Engineer: A phenylalanine on a strand of the target, catechol 2,3-dioxygenase from Geodermatophilus, lies between the two chains of an antibody Fv.

The target sequence is: MDVAVVSVPVSDQEAAVRFWTGTAGLQVLADAEFAPGVRWVQVGVLGAATSLSLVTWFERMPPGSLQGVVFEVDDVDAAYARLSAAGLRFEGPLTTEAWGRQAVFRDPDGNGFVLSGRAPR

The starting Fv is: VH: QVQLPESGPRLVKPSETLSLTCSVSGESMNIDFSAWTWIRQHPGKGLEWIGNILPSGKAYYSPSLKTRLTISIDTSKNQFYLRLNSATAADTAVYYCARFQFRFDPRTFTFELSQVWGQGTTVTVSS VL: DIVMTQSPLSLPVTPGEPASISCRSSQSYVNSLGDNLLDWYLQKPGQSPQLLIYLASTRASGVPDRFSGSGSGTYFTLKISRVEAEDVGVYYCMQANSTGYTFGQGTKVEIK

Here is the predicted structure of the unmutated complex.
């Protein structure tokens, strides 16, 4: 059993796509619109096991309500610098712990994500 | 098998309200990724989208009709409705209801679009 | 305001021969992957419309492989590699976007 898709609640799918592809550097993996108000959009890294869907239809998931999704990267300092230069706002500097380094960022709706790199051995 | 018969008055007088019901049988209307749709076909002309409604109750309207148009849904009765105020002769058409739906495989990023259409009902707006 | 223009408006065909219908959009509409949101429908005599092609080139479930769609931007083509008697009817292109649908005026395909 694998986690295939995580639903990210957004208010505007176009704005969310611009953030995830332009600012955050992910790719669009799927985009299908079959009727007004019925659009499926996935973003992620091609070949990764898990992707994000940008959703508007879950009543119990208002835009911005998702928290705590973790992006693991090999070089977190380089990723933090690159994402900051692209305009991504972190809620603070990278924090350093014995087990790794991390910082929190948010999408345009306020959904919360963690950029994380494992500690060097 | 899913069926979507349209019903309502076949003759409407000018300035009155055109009202139609689409009754859904064979499946519940409370289906993810579905749009419950009205489309009309004018005499000797092509198809025109009127609007659609999602199971949540959110409706989307053709810009040319939106000031006169209400689409509503009652999932407990398995029905959705068209109400077009201030009817004119230009509203004479065959009216179709339809379900637009997709199924999705997030692993292969593939979609399958499916549609079910009603048989259509003719509404004439005339004195 | 999108205008969809089909050509020809009437297409007499001989069974077994190929057929081709074009659709021109006044304005391109693409999704985030660059796919054109253009569909093709067939309305057989006395029937409701049925979907043939979506996303310009993807066949709907159950549609024979003799039907194919192509094109991009503002110009699209539906081809029938070998017309059968059951293929008669009116063909419509349609462009979808977040504010609605716009249909072409239709192409009547009939046996000579």

Analyst: Every structure and outcome here is a prediction, with no measured affinity behind it. That phenylalanine is Phe34. Target residues have no prefix, H: and L: mark the antibody's heavy and light chains, and numbering is sequential along each chain.

Engineer: The first trial puts isoleucine in place of H:Leu54, which rests against Gly37. What is the net effect on binding?

Analyst: None is predicted, so the starting design remains the incumbent. Isoleucine grazes Pro36, Gly37 and Val38, and its similar size and chemistry probably make the swap harmless.

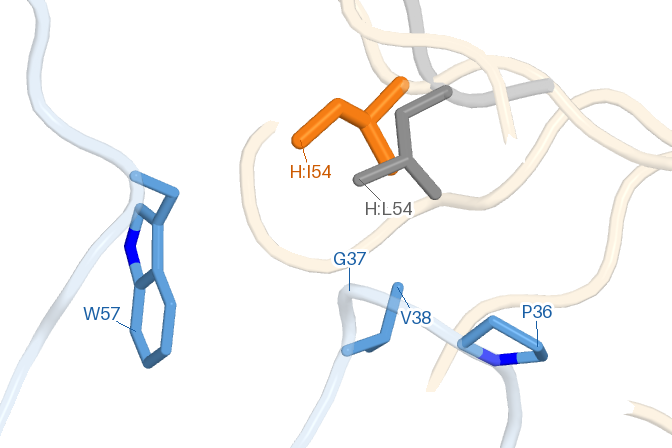
Isoleucine in place of H:Leu54 near Pro36, Gly37 and Val38, with the old side chain gray, the new orange and target residues blue. These views use one predicted model apiece and draw its polar contacts as dashes; the text counts only contacts that most of the models share.

Engineer: Next come glutamate in place of H:Phe33, methionine of H:Asn52, valine of H:Phe102 and histidine of L:Asn97. The phenylalanines together cover Phe34, Val38, Trp40 and Trp57, H:Asn52 hydrogen-bonds to Pro36's backbone, and L:Asn97 grazes Glu33 and Pro36. Is binding tighter?

Analyst: No, it is modelled as weaker. Glutamate sits against both tryptophans, methionine loses the hydrogen bond, and valine misses Trp40. A charge on that nonpolar surface may be costly, but no change is isolated.

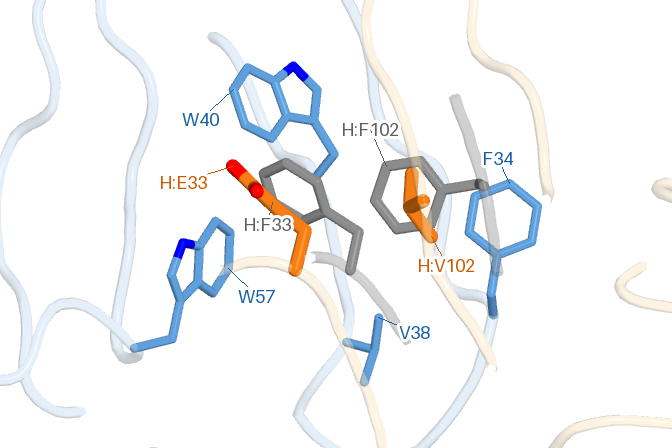
Glutamate in place of H:Phe33 and valine in place of H:Phe102, with Phe34, Val38, Trp40 and Trp57.

Engineer: Consider arginine in place of H:Pro106, valine of H:Leu113, asparagine of L:Tyr29 and alanine of L:Thr99. Proline touches Val5 and bonds through its backbone to Gln42, leucine meets Phe34, and the others skim Glu33 and Pro36. What is the expected outcome?

Analyst: Likely impaired. Arginine moves to Ala4 and Ala49, while the other three make no lasting contact. Giving up Val5, Gln42 or Phe34 could each contribute.

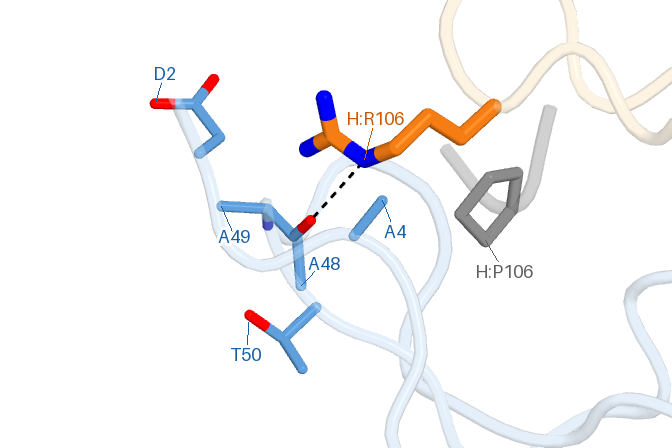
Arginine in place of H:Pro106 near Ala4 and Ala49, with the old binder overlaid on the new pose.

Engineer: What is the net effect of phenylalanine in place of H:Leu113, against Phe34?

Analyst: No net effect is predicted. The ring meets Phe34, but L:Tyr54 stops doing so, perhaps an even trade.

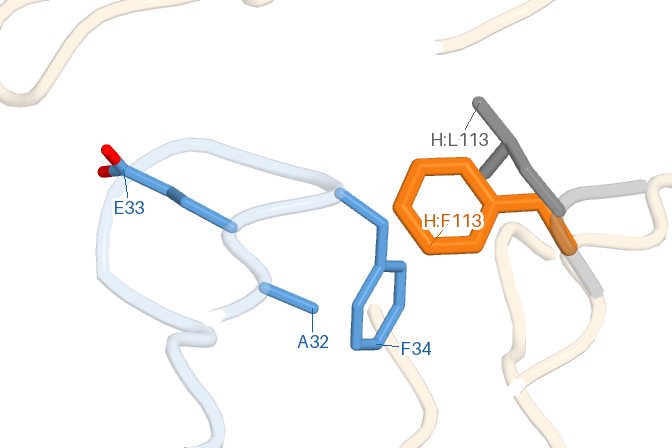
Phenylalanine in place of H:Leu113, beside Phe34.

Engineer: Take phenylalanine in place of H:Asn52, methionine of H:Tyr60, valine of H:Phe100 and glutamine of L:Asn97. H:Asn52 bonds to Pro36, tyrosine covers Pro36 and Gly37, and the others brush the stretch from Glu33 to Pro36. Does this bind more tightly?

Analyst: No, about as tightly in the prediction. The pose shifts, with the new phenylalanine on Val38, methionine on Pro36 and H:Phe33 reaching Phe34. The new packing may offset the lost contacts.

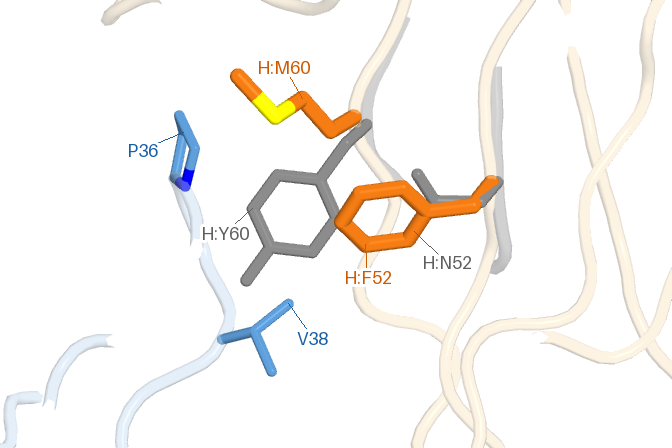
Phenylalanine in place of H:Asn52 and methionine in place of H:Tyr60 near Pro36 and Val38, with the old binder overlaid on the new pose.

Engineer: What is expected from alanine in place of H:Pro106, the partner of Val5 and Gln42?

Analyst: Likely comparable binding. Alanine keeps both interactions, so the proline ring seems dispensable.

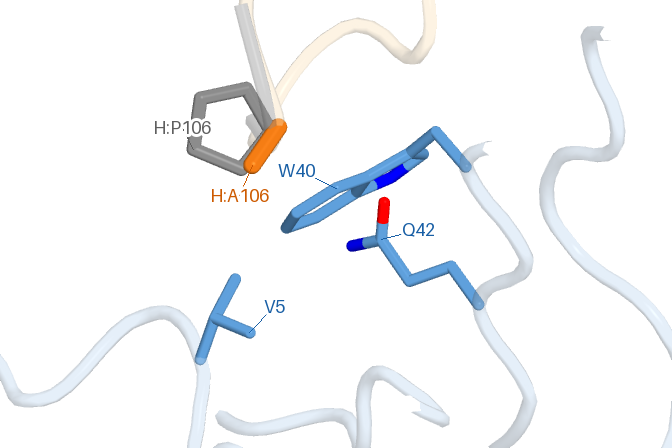
Alanine in place of H:Pro106, with Val5 and Gln42.

Engineer: And the net effect of alanine in place of H:Phe33, which lies against Trp40 and Trp57?

Analyst: A predicted gain, making this the incumbent. Alanine retains Trp57, H:Leu54 now reaches it too, and H:Ser56 hydrogen-bonds to the backbones of Thr56 and Trp57. Removing bulk plausibly lets the neighbouring heavy-chain loop settle closer.

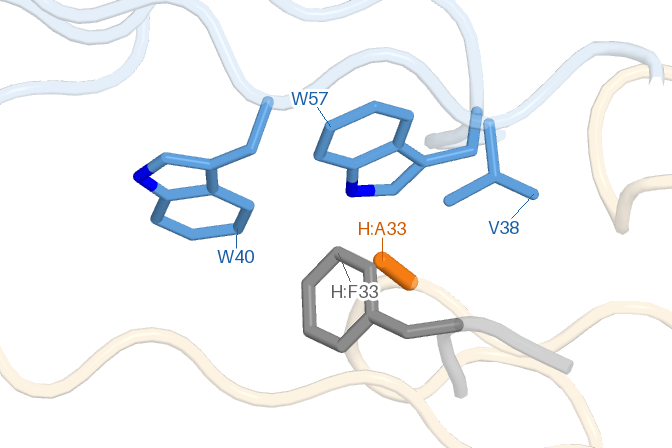
Alanine in place of H:Phe33, with Trp40 and Trp57.

Engineer: Does lysine in place of H:Pro106, now touching just Val5, tighten binding?

Analyst: No, computed binding weakens. Lysine leaves Val5 for Ala4 and bonds to the backbones of Ala48 and Ala49. As with arginine, a long, positive side chain seems to be drawn away from a useful nonpolar contact.

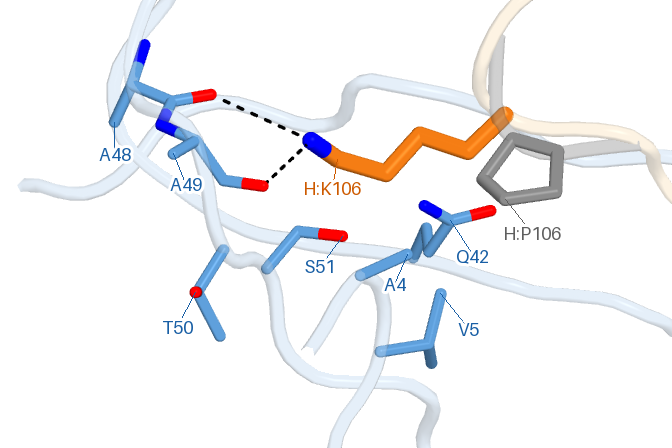
Lysine in place of H:Pro106, with Ala4, Val5, Ala48 and Ala49.

Engineer: What should we expect from glycine in place of H:Ser56, which bonds to Thr56 and Trp57 and leans on the latter?

Analyst: Likely impaired binding. Only the backbone bond to Trp57 survives, and the heavy chain also loses contacts with Ser11 and Glu59. Serine's hydroxyl probably helps anchor this loop.

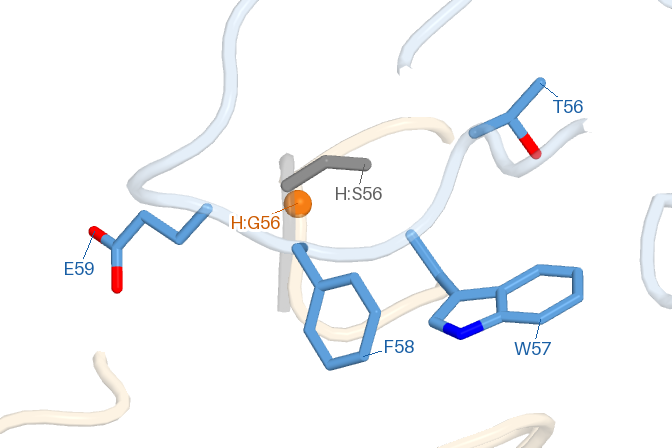
Glycine in place of H:Ser56, with Thr56 and Trp57.

Engineer: Now histidine goes in place of H:Asp105, which has no stable contact, and serine in place of H:Pro106, on Val5. What is the net effect?

Analyst: A modelled gain, and both carry forward. Serine keeps Val5 and restores the backbone bond to Gln42, while L:Tyr29 bonds to Glu33. Histidine makes no lasting contact, but may still share the credit.

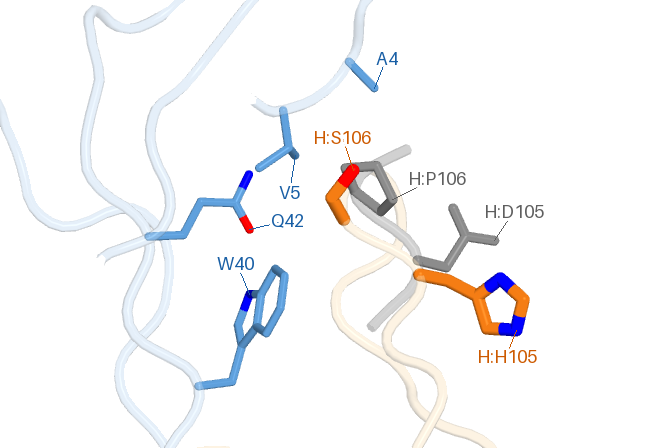
Serine in place of H:Pro106 and histidine in place of H:Asp105, with Val5 and Gln42.

Engineer: Is binding tighter with phenylalanine in place of H:Ile31 and alanine in place of H:Asp32? Both originals graze Phe58, and aspartate also Trp57.

Analyst: No, it is predicted to be far weaker. Neither replacement holds Phe58, H:Ser106 loses its Gln42 bond, and nearby aromatic contacts rearrange. The originals may support loop shape.

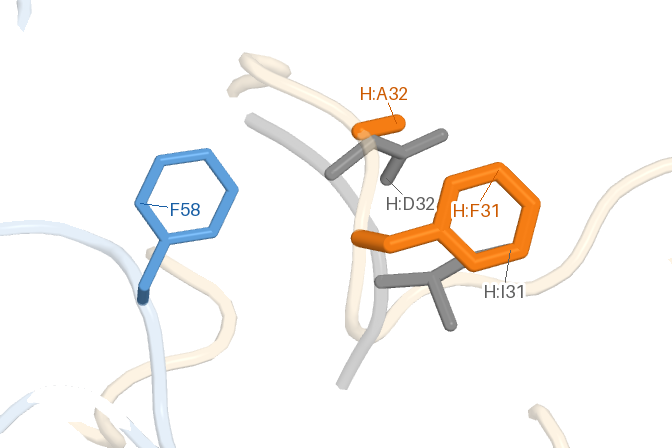
Phenylalanine in place of H:Ile31 and alanine in place of H:Asp32, near Phe58.

Engineer: Next are methionine in place of H:Leu54, threonine of H:Ser56, arginine of L:Ser32 and proline of L:Leu33. The heavy pair contacts Gly37, Thr56 and Trp57, and the light pair Asp31 and Ala32. What is the forecast?

Analyst: Likely impaired. Methionine trades Trp57 for Val38, threonine touches Trp57 and Phe58, and the light pair largely disengages. Both serines' hydrogen bonds vanish, a plausible cause.

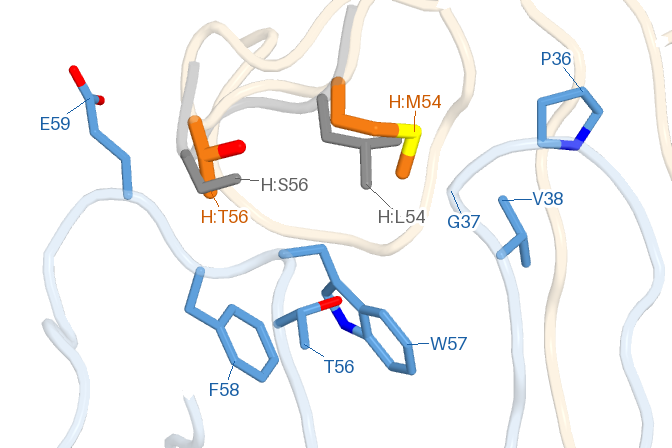
Methionine in place of H:Leu54 and threonine in place of H:Ser56, with Val38, Trp57 and Phe58.

Engineer: Consider aspartate in place of H:Thr110, valine of H:Phe111, methionine of L:Leu33 and threonine of L:Asn97. Phenylalanine touches Phe34, leucine Ala32, and the others nothing consistently. What is the net effect?

Analyst: A predicted gain, so all four enter the incumbent. Methionine spans Ala30, Asp31 and Ala32, valine keeps Phe34, threonine brushes Ala35 and Pro36, and aspartate finds no partner. H:Phe104 gains Val38 and Trp57, and L:Leu55 gains Phe34. Broader packing may explain the joint result.

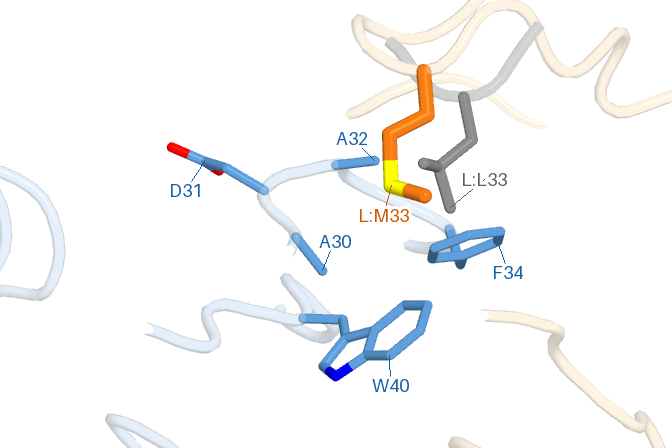
Methionine in place of L:Leu33, with Ala30, Asp31 and Ala32.

Engineer: Does binding tighten with glutamine in place of H:Asn52 and glutamate in place of L:Ser32, which bond to the backbones of Pro36 and Asp31 respectively?

Analyst: No, it is computed as similar, and the incumbent stays. Glutamine keeps its bond. Glutamate bonds to Glu33's backbone but approaches its negative charge, and H:Ser56 loses Thr56. These effects may cancel.

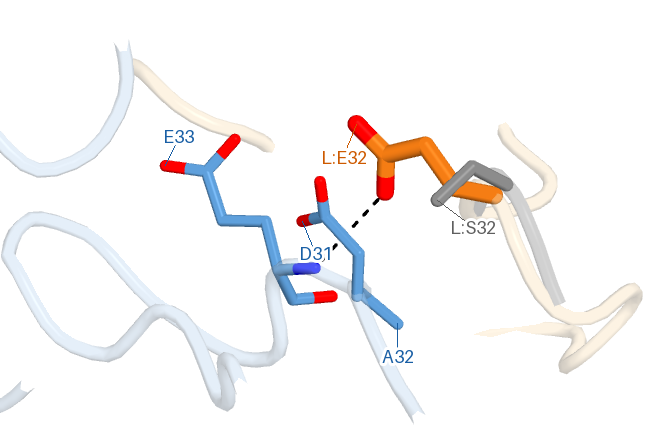
Glutamate in place of L:Ser32, with Asp31, Ala32 and Glu33.

Engineer: What is expected from alanine alone in place of H:Asp32, which skims Trp57 and Phe58?

Analyst: Likely impaired binding. Alanine still grazes Trp57, but H:Phe104 loses that residue and light-chain packing thins. Aspartate's faint contacts don't explain this, so its role may be structural.

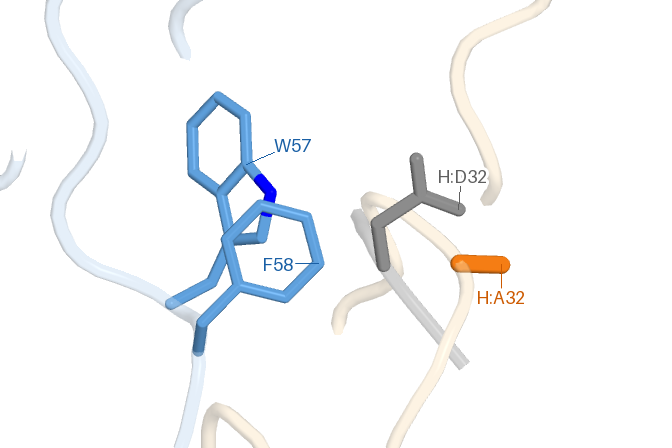
Alanine in place of H:Asp32, with Trp57 and Phe58.

Engineer: Take threonine in place of H:Tyr60, tyrosine of both H:Ser106 and L:Ser32, and histidine of L:Leu37. The heavy pair contacts Pro36, Gly37, Val5 and Gln42, and the light pair Asp31 and Phe34. What is the net effect?

Analyst: None is predicted, so nothing carries forward. H:Tyr106 adds Trp40 and histidine bonds to Glu33, but threonine misses Gly37, and the old bonds to the Asp31 and Glu33 backbones disappear. Gains and losses apparently balance.

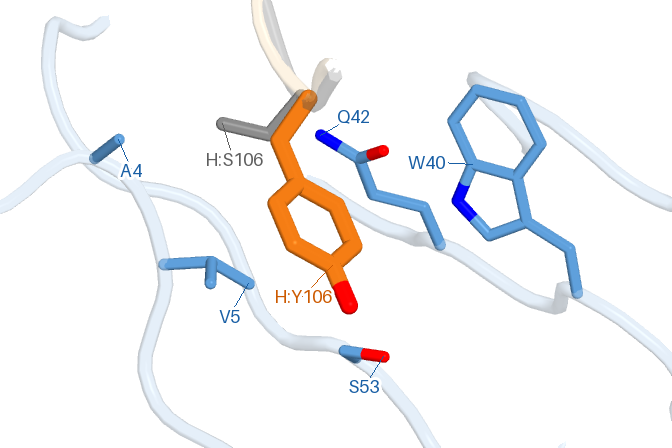
Tyrosine in place of H:Ser106, with Val5, Trp40 and Gln42.

Engineer: Does isoleucine in place of H:Phe102, which covers Phe34, Ala35 and Val38, give tighter binding?

Analyst: No, modelled binding is weaker. Isoleucine keeps Phe34 and Val38 but misses Ala35, suggesting that a broad ring fits better than a branched chain.

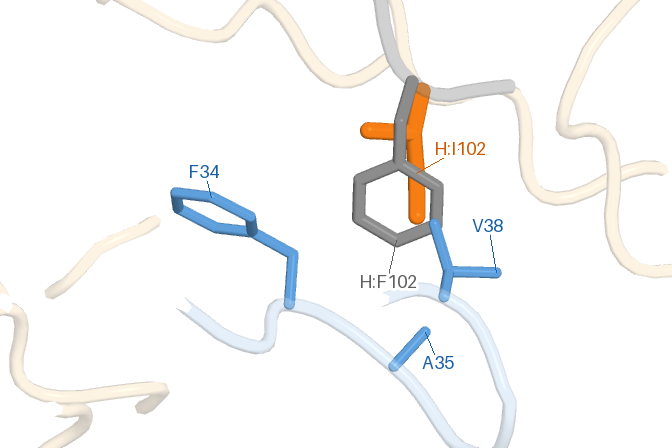
Isoleucine in place of H:Phe102, with Phe34, Ala35 and Val38.

Engineer: Which design is best overall?

Analyst: The one carrying H:Ala33, H:His105, H:Ser106, H:Asp110, H:Val111, L:Met33 and L:Thr97. It is predicted to bind far better than the start, with a confidently modelled interface.

Its sequence is: VH: QVQLPESGPRLVKPSETLSLTCSVSGESMNIDASAWTWIRQHPGKGLEWIGNILPSGKAYYSPSLKTRLTISIDTSKNQFYLRLNSATAADTAVYYCARFQFRFHSRTFDVELSQVWGQGTTVTVSS VL: DIVMTQSPLSLPVTPGEPASISCRSSQSYVNSMGDNLLDWYLQKPGQSPQLLIYLASTRASGVPDRFSGSGSGTYFTLKISRVEAEDVGVYYCMQATSTGYTFGQGTKVEIK

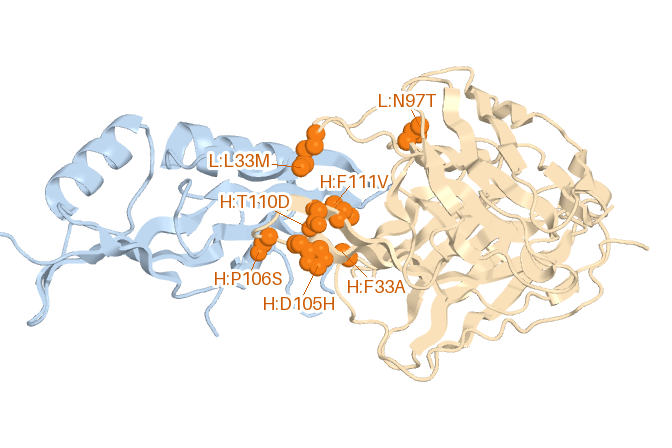
The final complex, with the target pale blue, the binder pale orange and side chains that differ from the start as orange spheres.

Engineer: What does this target want from a binder?

Analyst: The predictions favor nonpolar cover over Phe34, Val38, Trp40 and Trp57, supplied by aromatic H:Phe102 and H:Phe104, with a small residue at H:33. Around that patch they favor hydrogen bonds involving backbone, from H:Ser56 to Thr56 and Trp57 and from H:Ser106 to Gln42. Flexible, nonpolar L:Met33 extends the contact, though its benefit is not isolated.

They tolerate some variety at H:52, H:54, H:60 and H:113. They disfavor long, positive side chains at H:106, removing the ring of H:Phe102, and trimming H:Ser56 or H:Asp32, however little that aspartate touches the target.